# Editing a minibinder against tRNA 2-thiouridine synthesizing protein A

Target, from Pseudomonadota: MADQTLNAQGLNCPLPILRAKKALKGMSAGQILEVQATDPGSVADFAAFCNQTGNELLASTTEGDLYKFEIKKK

Starting minibinder, 75 residues: MSEAELRALREEFIAIIEREAPDRAEDIRIVRAVLSLESFERIMRAAAPDGSPAAVRRIFREMRRRTIRELEELR

The two are predicted to dock like this:
Amino acid sequence: MADQTLNAQGLNCPLPILRAKKALKGMSAGQILEVQATDPGSVADFAAFCNQTGNELLASTTEGDLYKFEIKKK
Amino acid sequence: MSEAELRALREEFIAIIEREAPDRAEDIRIVRAVLSLESFERIMRAAAPDGSPAAVRRIFREMRRRTIRELEELR
């Protein structure tokens, strides 16, 4: 389903956000980025990031200590 | 660490990033939005659980260096 995957495990705020922005910059509108993070603050961070940038947060899920986000490039 | 000290440290971090990565107003706005006082406290507690000033400054320096590098790569 995702067009690109970003491994942001082990990174602290704001690094997962900046890496996601870089990945989205290289993507076309409508493409989907999956982000994998372990920082529990990522849930709020990616919600704020998508709200500020206009990208769509399609999914925010937690599997154990792993947080996964699906972001649709505007 | 007191709330006032956390607030000052966060503002220092953002000021340094603005100075060392100029012309990145949008990215800095994003950093300011995600790197809340609560996020700063969480990171400091995890990296320096005993609260030692040396450990706090060490993680602050590392965060600064890595953030600036990511901002430069966003160019």

The site on the target combines a loop carrying N12, C13 and P14 with the nonpolar helical residues L15, I17, L18 and F49. It also includes basic R19, K21, K22 and K25, acidic D39 and D45, and polar Q52. The binder meets it mainly with helices 2, 3 and 4.

All structures and binding outcomes here come from computation, and none is a measurement. Each trial edits binder residues in the running best, initially the starting design, and is compared with it.

## Trial 1: V34→Y

V34, in helix 2, rests against target C13, P14, I17 and D45. With tyrosine there, computed binding goes down, and the edit is dropped. Y34 hydrogen-bonds to target Q52 and the F49 backbone but leaves C13 and P14, while binder I30, V31 and L74 lose some packing. The large ring probably disturbs the fit more than its hydrogen bonds repay.

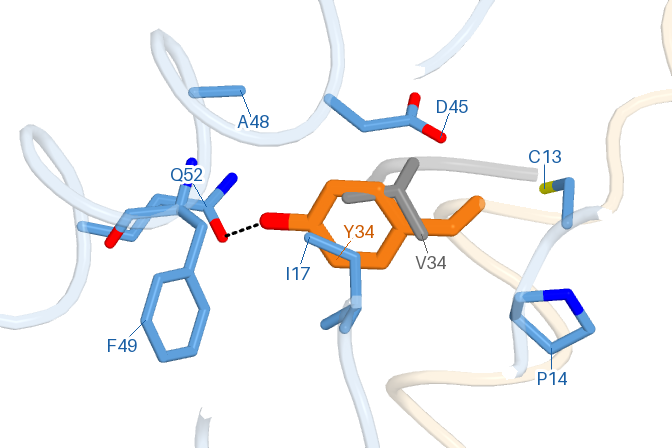
V34→Y, with the old side chain gray, the new one orange, and target residues including C13, P14, F49 and Q52 blue. Throughout, dashed lines are the polar contacts of just the one model drawn; a bond that most other predictions lack is treated as absent in the text.

## Trial 2: R66→A

R66, in helix 4, touches target L15 and lies near the like-charged target R19. Computed binding is essentially unchanged, so arginine stays. A66 still reaches L15, and binder R42 gains contact with target P40. The long, charged side chain appears to offer little net benefit.

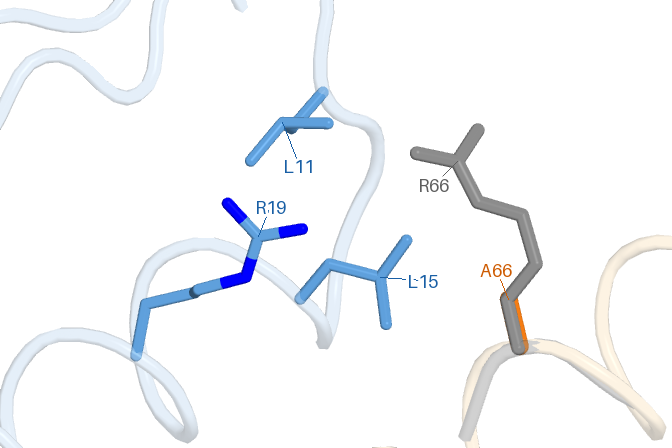
R66→A beside target L11, L15 and R19.

## Trial 3: V34→R, L35→W and L74→D

V34 and the adjoining loop residue L35 both cover target C13. L74, in helix 4, lies against target K21 and K22 and makes a backbone hydrogen bond to K25. The combination is predicted to weaken binding greatly and is discarded. No reliable pose emerges. Crowding near C13 and loss of nonpolar packing are plausible causes, but no edit can be singled out.

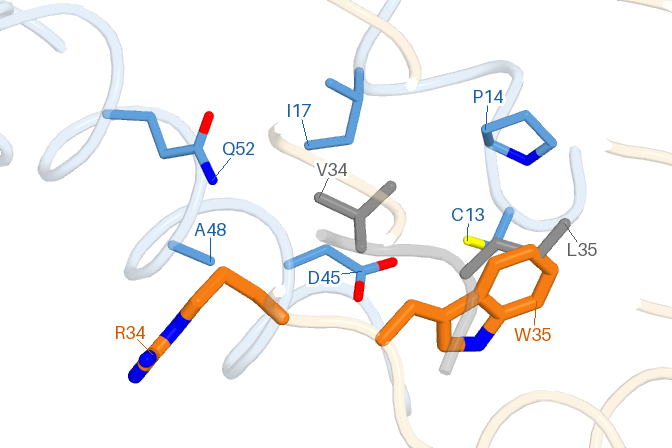
V34→R and L35→W, overlaid on the earlier design's pose, with target C13, P14, I17 and D45.

## Trial 4: R29→L, V34→E and E73→Q

In helix 2, R29 grazes target Q52, and V34 sits between target C13 and D45. E73, in helix 4, forms a salt bridge with target K22. Computed binding falls sharply, leaving the running best in place. The variant cannot be placed with confidence. Glutamate at position 34 might be repelled by target D45, though the other edits may contribute.

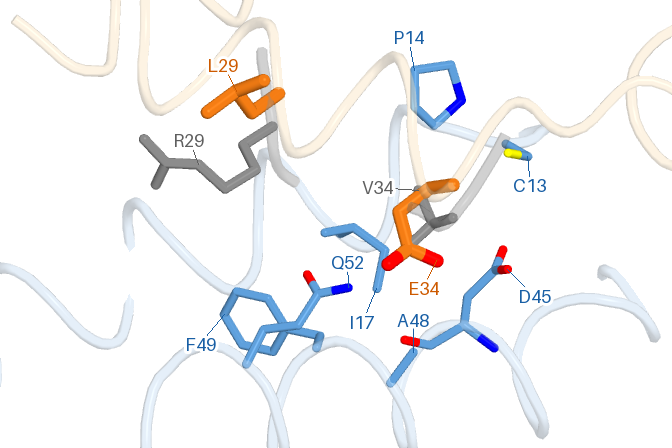
V34→E and R29→L near target C13, I17, D45 and Q52.

## Trial 5: R42→Q, I43→F and R75→Q

In helix 3, R42 pairs with target D39, and I43 contacts target N12 and C13. The terminal R75 only brushes target K25. These edits are predicted to weaken binding and are not kept. The salt bridge disappears, F43 retains only N12, and binder V31 loses target L18, while Q75 remains marginal. Any of these losses could matter.

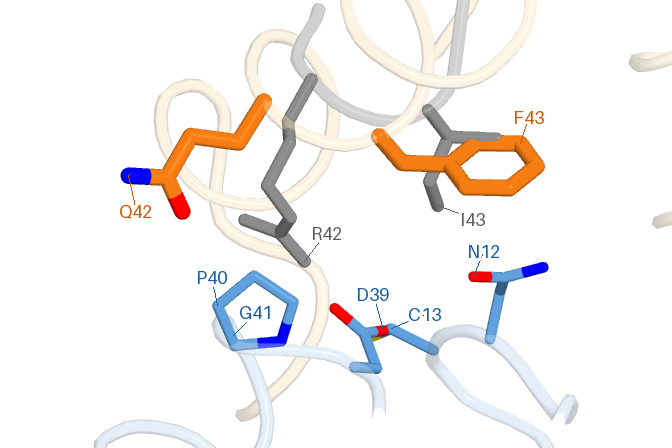
I43→F and R42→Q with target N12, C13, D39 and G41.

## Trial 6: I30→P, V34→M and E70→Q

I30 contacts target K21 and F49, one helical turn from V34 and its patch around target C13. E70, in helix 4, touches target L18 and forms a salt bridge with target R19. Computed binding goes far down, and the set is rejected. The pose is too uncertain to assign contacts. Proline may distort helix 2, methionine may crowd the site, and glutamine gives up the charge that pairs with R19.

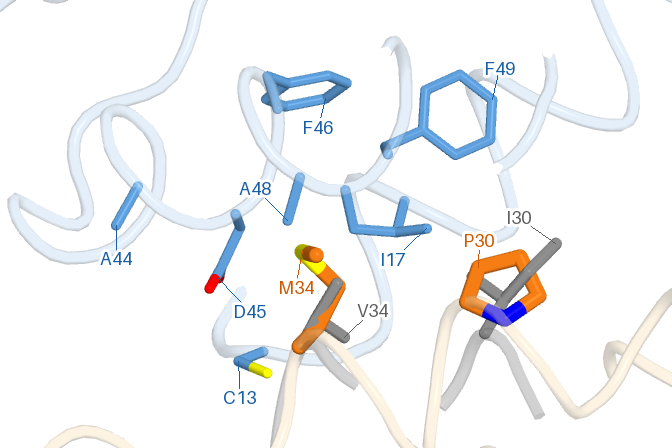
V34→M and I30→P with target C13, I17, D45 and F49.

## Trial 7: E73→A

E73 both packs against target K22 and pairs with its charge. Alanine leaves computed binding about level, and the running best stands. A73 still touches K22, suggesting that the salt bridge adds little, as is common where water competes for charged groups.

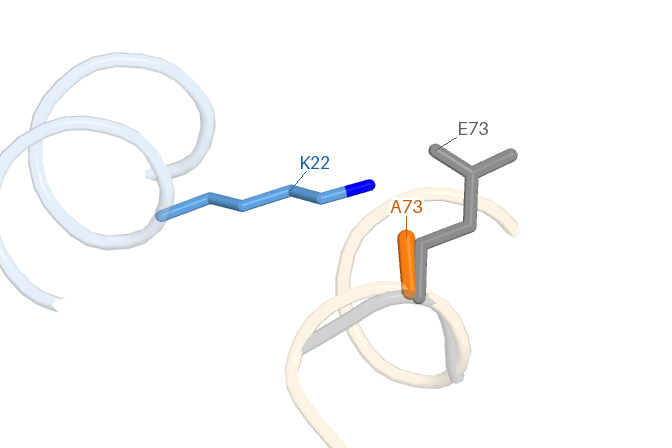
E73→A beside target K22.

## Trial 8: I43→V

I43 lies on target loop residues N12 and C13. No appreciable change in binding is predicted, and isoleucine is retained. V43 keeps N12 but loses C13, while binder A33 gains contact with target Q52. A slightly smaller branched side chain seems sufficient here.

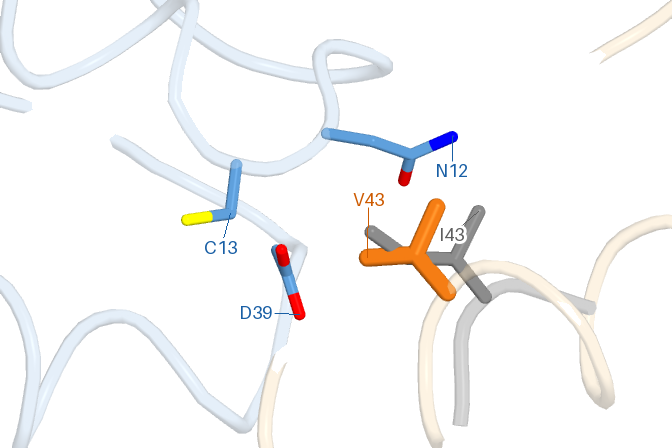
I43→V with target N12, C13 and D39.

## Trial 9: R42→L, E73→W and L74→Y

R42 and E73 form salt bridges with target D39 and K22, respectively, and L74 contacts target K21, K22 and K25. Computed binding goes down, so none of the edits carries forward. L42 has no stable partner, and W73 only skims K22. Y74 keeps K22 and hydrogen-bonds to the target L18 backbone, but loses K21 and K25. Other contacts shift, with binder V34 leaving target C13, so the bulkier helix 4 may reseat the binder less favorably.

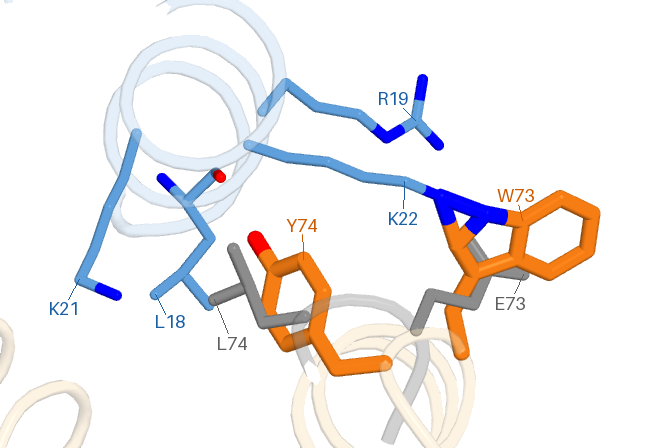
L74→Y and E73→W with target L18, R19, K21 and K22.

## Trial 10: V34→F, R42→I and R75→F

V34 nestles among target C13, P14, I17 and D45, R42 pairs with target D39, and R75 hardly reaches target K25. A large loss of binding is predicted, and the variant is set aside. There is no dependable pose to inspect. Crowding at position 34 would fit every larger replacement tried there, although only tyrosine is tested alone.

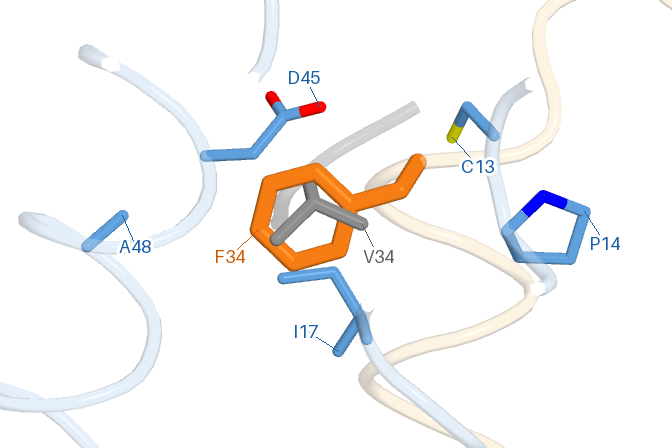
V34→F among target C13, P14, I17, D45 and A48.

## Trial 11: S39→Q, M63→H and E73→A

S39, in helix 3, makes only glancing contact with target D45, as does M63, in helix 4, with target C13. E73 pairs with target K22. Computed binding goes up, and this variant becomes the running best.

Q39 packs against target G41 and hydrogen-bonds to its backbone and to D45. H63 contacts target N12 and L15 and hydrogen-bonds to the C13 backbone. A73 scarcely touches K22. Since E73→A alone changes little, the gain probably comes from Q39, H63 or both, whose polar groups reach partners that the old side chains left unused.

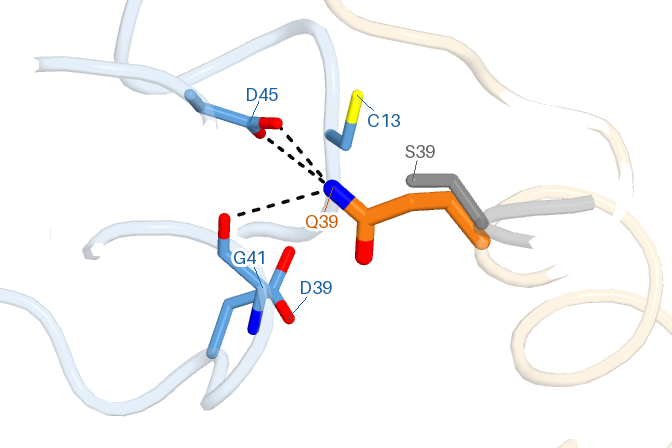
S39→Q with target C13, D39, G41 and D45.

## Trial 12: L35→A

L35, in the loop after helix 2, leans on target C13. This single edit is predicted to weaken binding severely, so leucine stays. A35 hardly reaches C13, and binder Q39 loses its packing against target G41. Leucine's nonpolar bulk likely seals this spot and helps seat the neighboring helix.

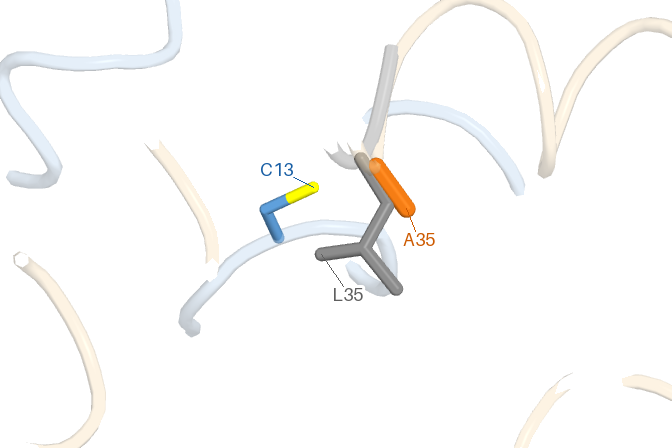
L35→A beside target C13.

## Trial 13: A33→R

A33, in helix 2, lies just within reach of target Q52. Arginine is predicted to strengthen binding and joins the running best. R33 packs against Q52, and binder V31 regains a contact with target L18 lost in trial 11. Some contacts lapse, including the hydrogen bond from binder Q39 to target G41. The longer side chain probably helps by extending the interface, since no salt bridge appears for it.

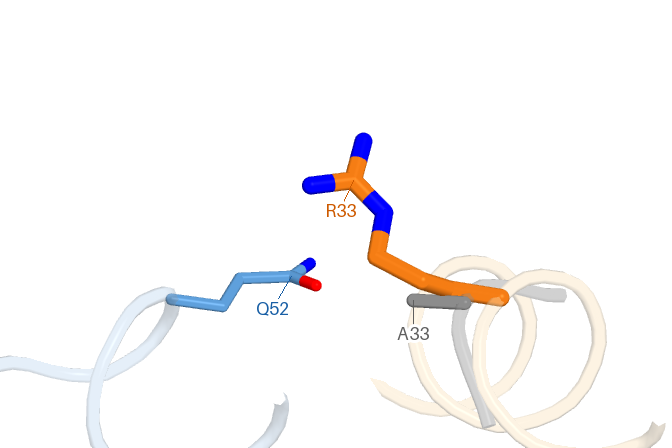
A33→R beside target Q52.

## Trial 14: R42→M

R42 still forms its salt bridge with target D39. Computed binding holds about steady with methionine, and the edit is not adopted. M42 makes no lasting target contact, so the bridge appears dispensable. This hints that other edits drive the losses in trials 5, 9 and 10, although the background and replacements differ.

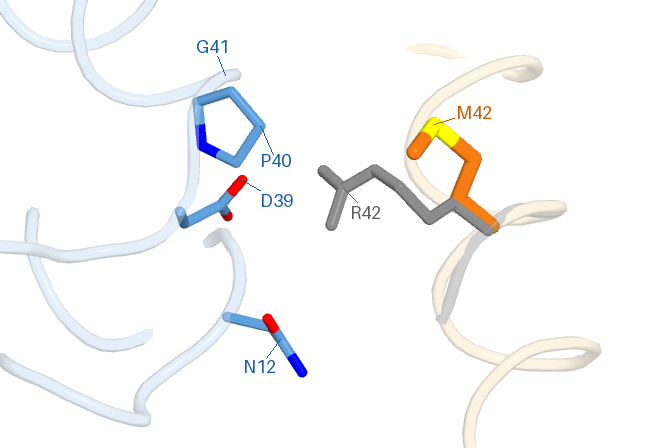
R42→M with target N12, D39, P40 and G41.

## Trial 15: D27→S, L35→F and T67→V

D27, in helix 2, forms a salt bridge with target K21, and L35 covers target C13. T67, in helix 4, lightly touches target P14, L15 and L18. Together the edits lower computed binding, and they are dropped.

S27 hydrogen-bonds to K21, whose salt bridge passes to binder E26. F35 contacts target C13 and P14, and V67 contacts target P14 and L15, but binder V34 loses C13. Phenylalanine may displace its neighbor, though the contacts do not clearly explain the decline.

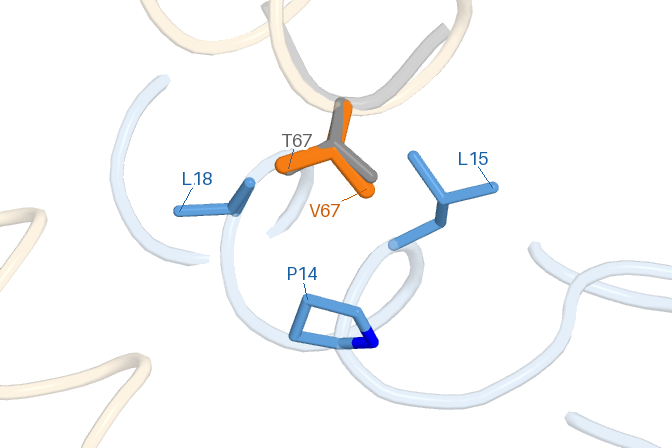
T67→V with target P14, L15 and L18.

## Trial 16: E20→R

E20, in helix 1, has no persistent contact with the target. Reversing its charge makes little difference to computed binding, and glutamate remains. R20 also finds no target partner, presumably because it lies too far from the site.

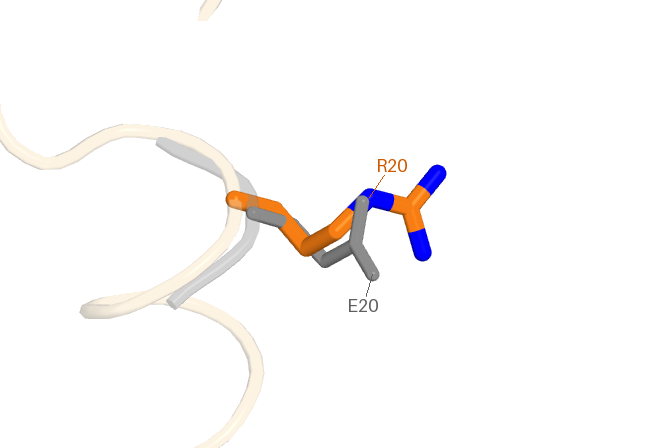
E20→R, with no target residue near enough to draw.

## The overall best design

Final sequence: MSEAELRALREEFIAIIEREAPDRAEDIRIVRRVLSLEQFERIMRAAAPDGSPAAVRRIFREHRRRTIRELEALR

This design carries A33→R, S39→Q, M63→H and E73→A. Its computed binding is far above that of the starting design, and its interface is predicted with confidence.

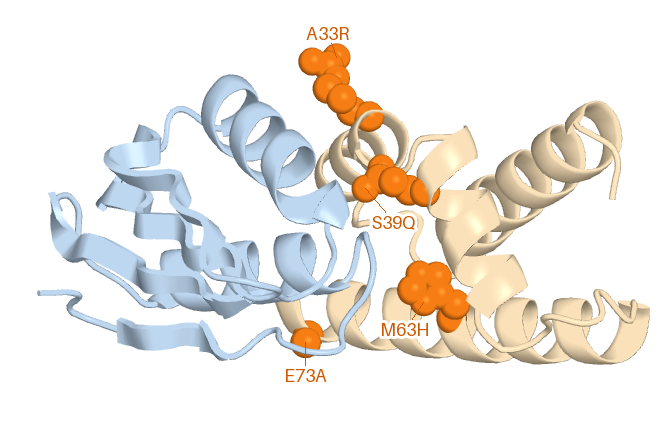
The final complex, with the target pale blue, the binder pale orange, and side chains that differ from the start as orange spheres.

## What this target wants from a binder

The predictions favor close nonpolar packing around target C13, with compact valine at binder position 34 and leucine at 35. Binder I30, V31, L71 and L74 extend the packing to target F49, P14, L18, K21 and K22, although none is tested alone.

Around this core, the predictions favor polar side chains with enough reach. Glutamine at binder position 39 and histidine at 63, supported only jointly, hydrogen-bond to target D45 and the C13 backbone, and arginine at 33 lies against target Q52. The charges at binder positions 42, 66 and 73 each appear optional, while the salt bridges from binder D27 and E70 are never tested in isolation.

The predictions argue most directly against shrinking binder L35 or placing tyrosine at 34. Other large or charged residues at 34, and proline within helix 2, also look best avoided, though that evidence comes from combined edits.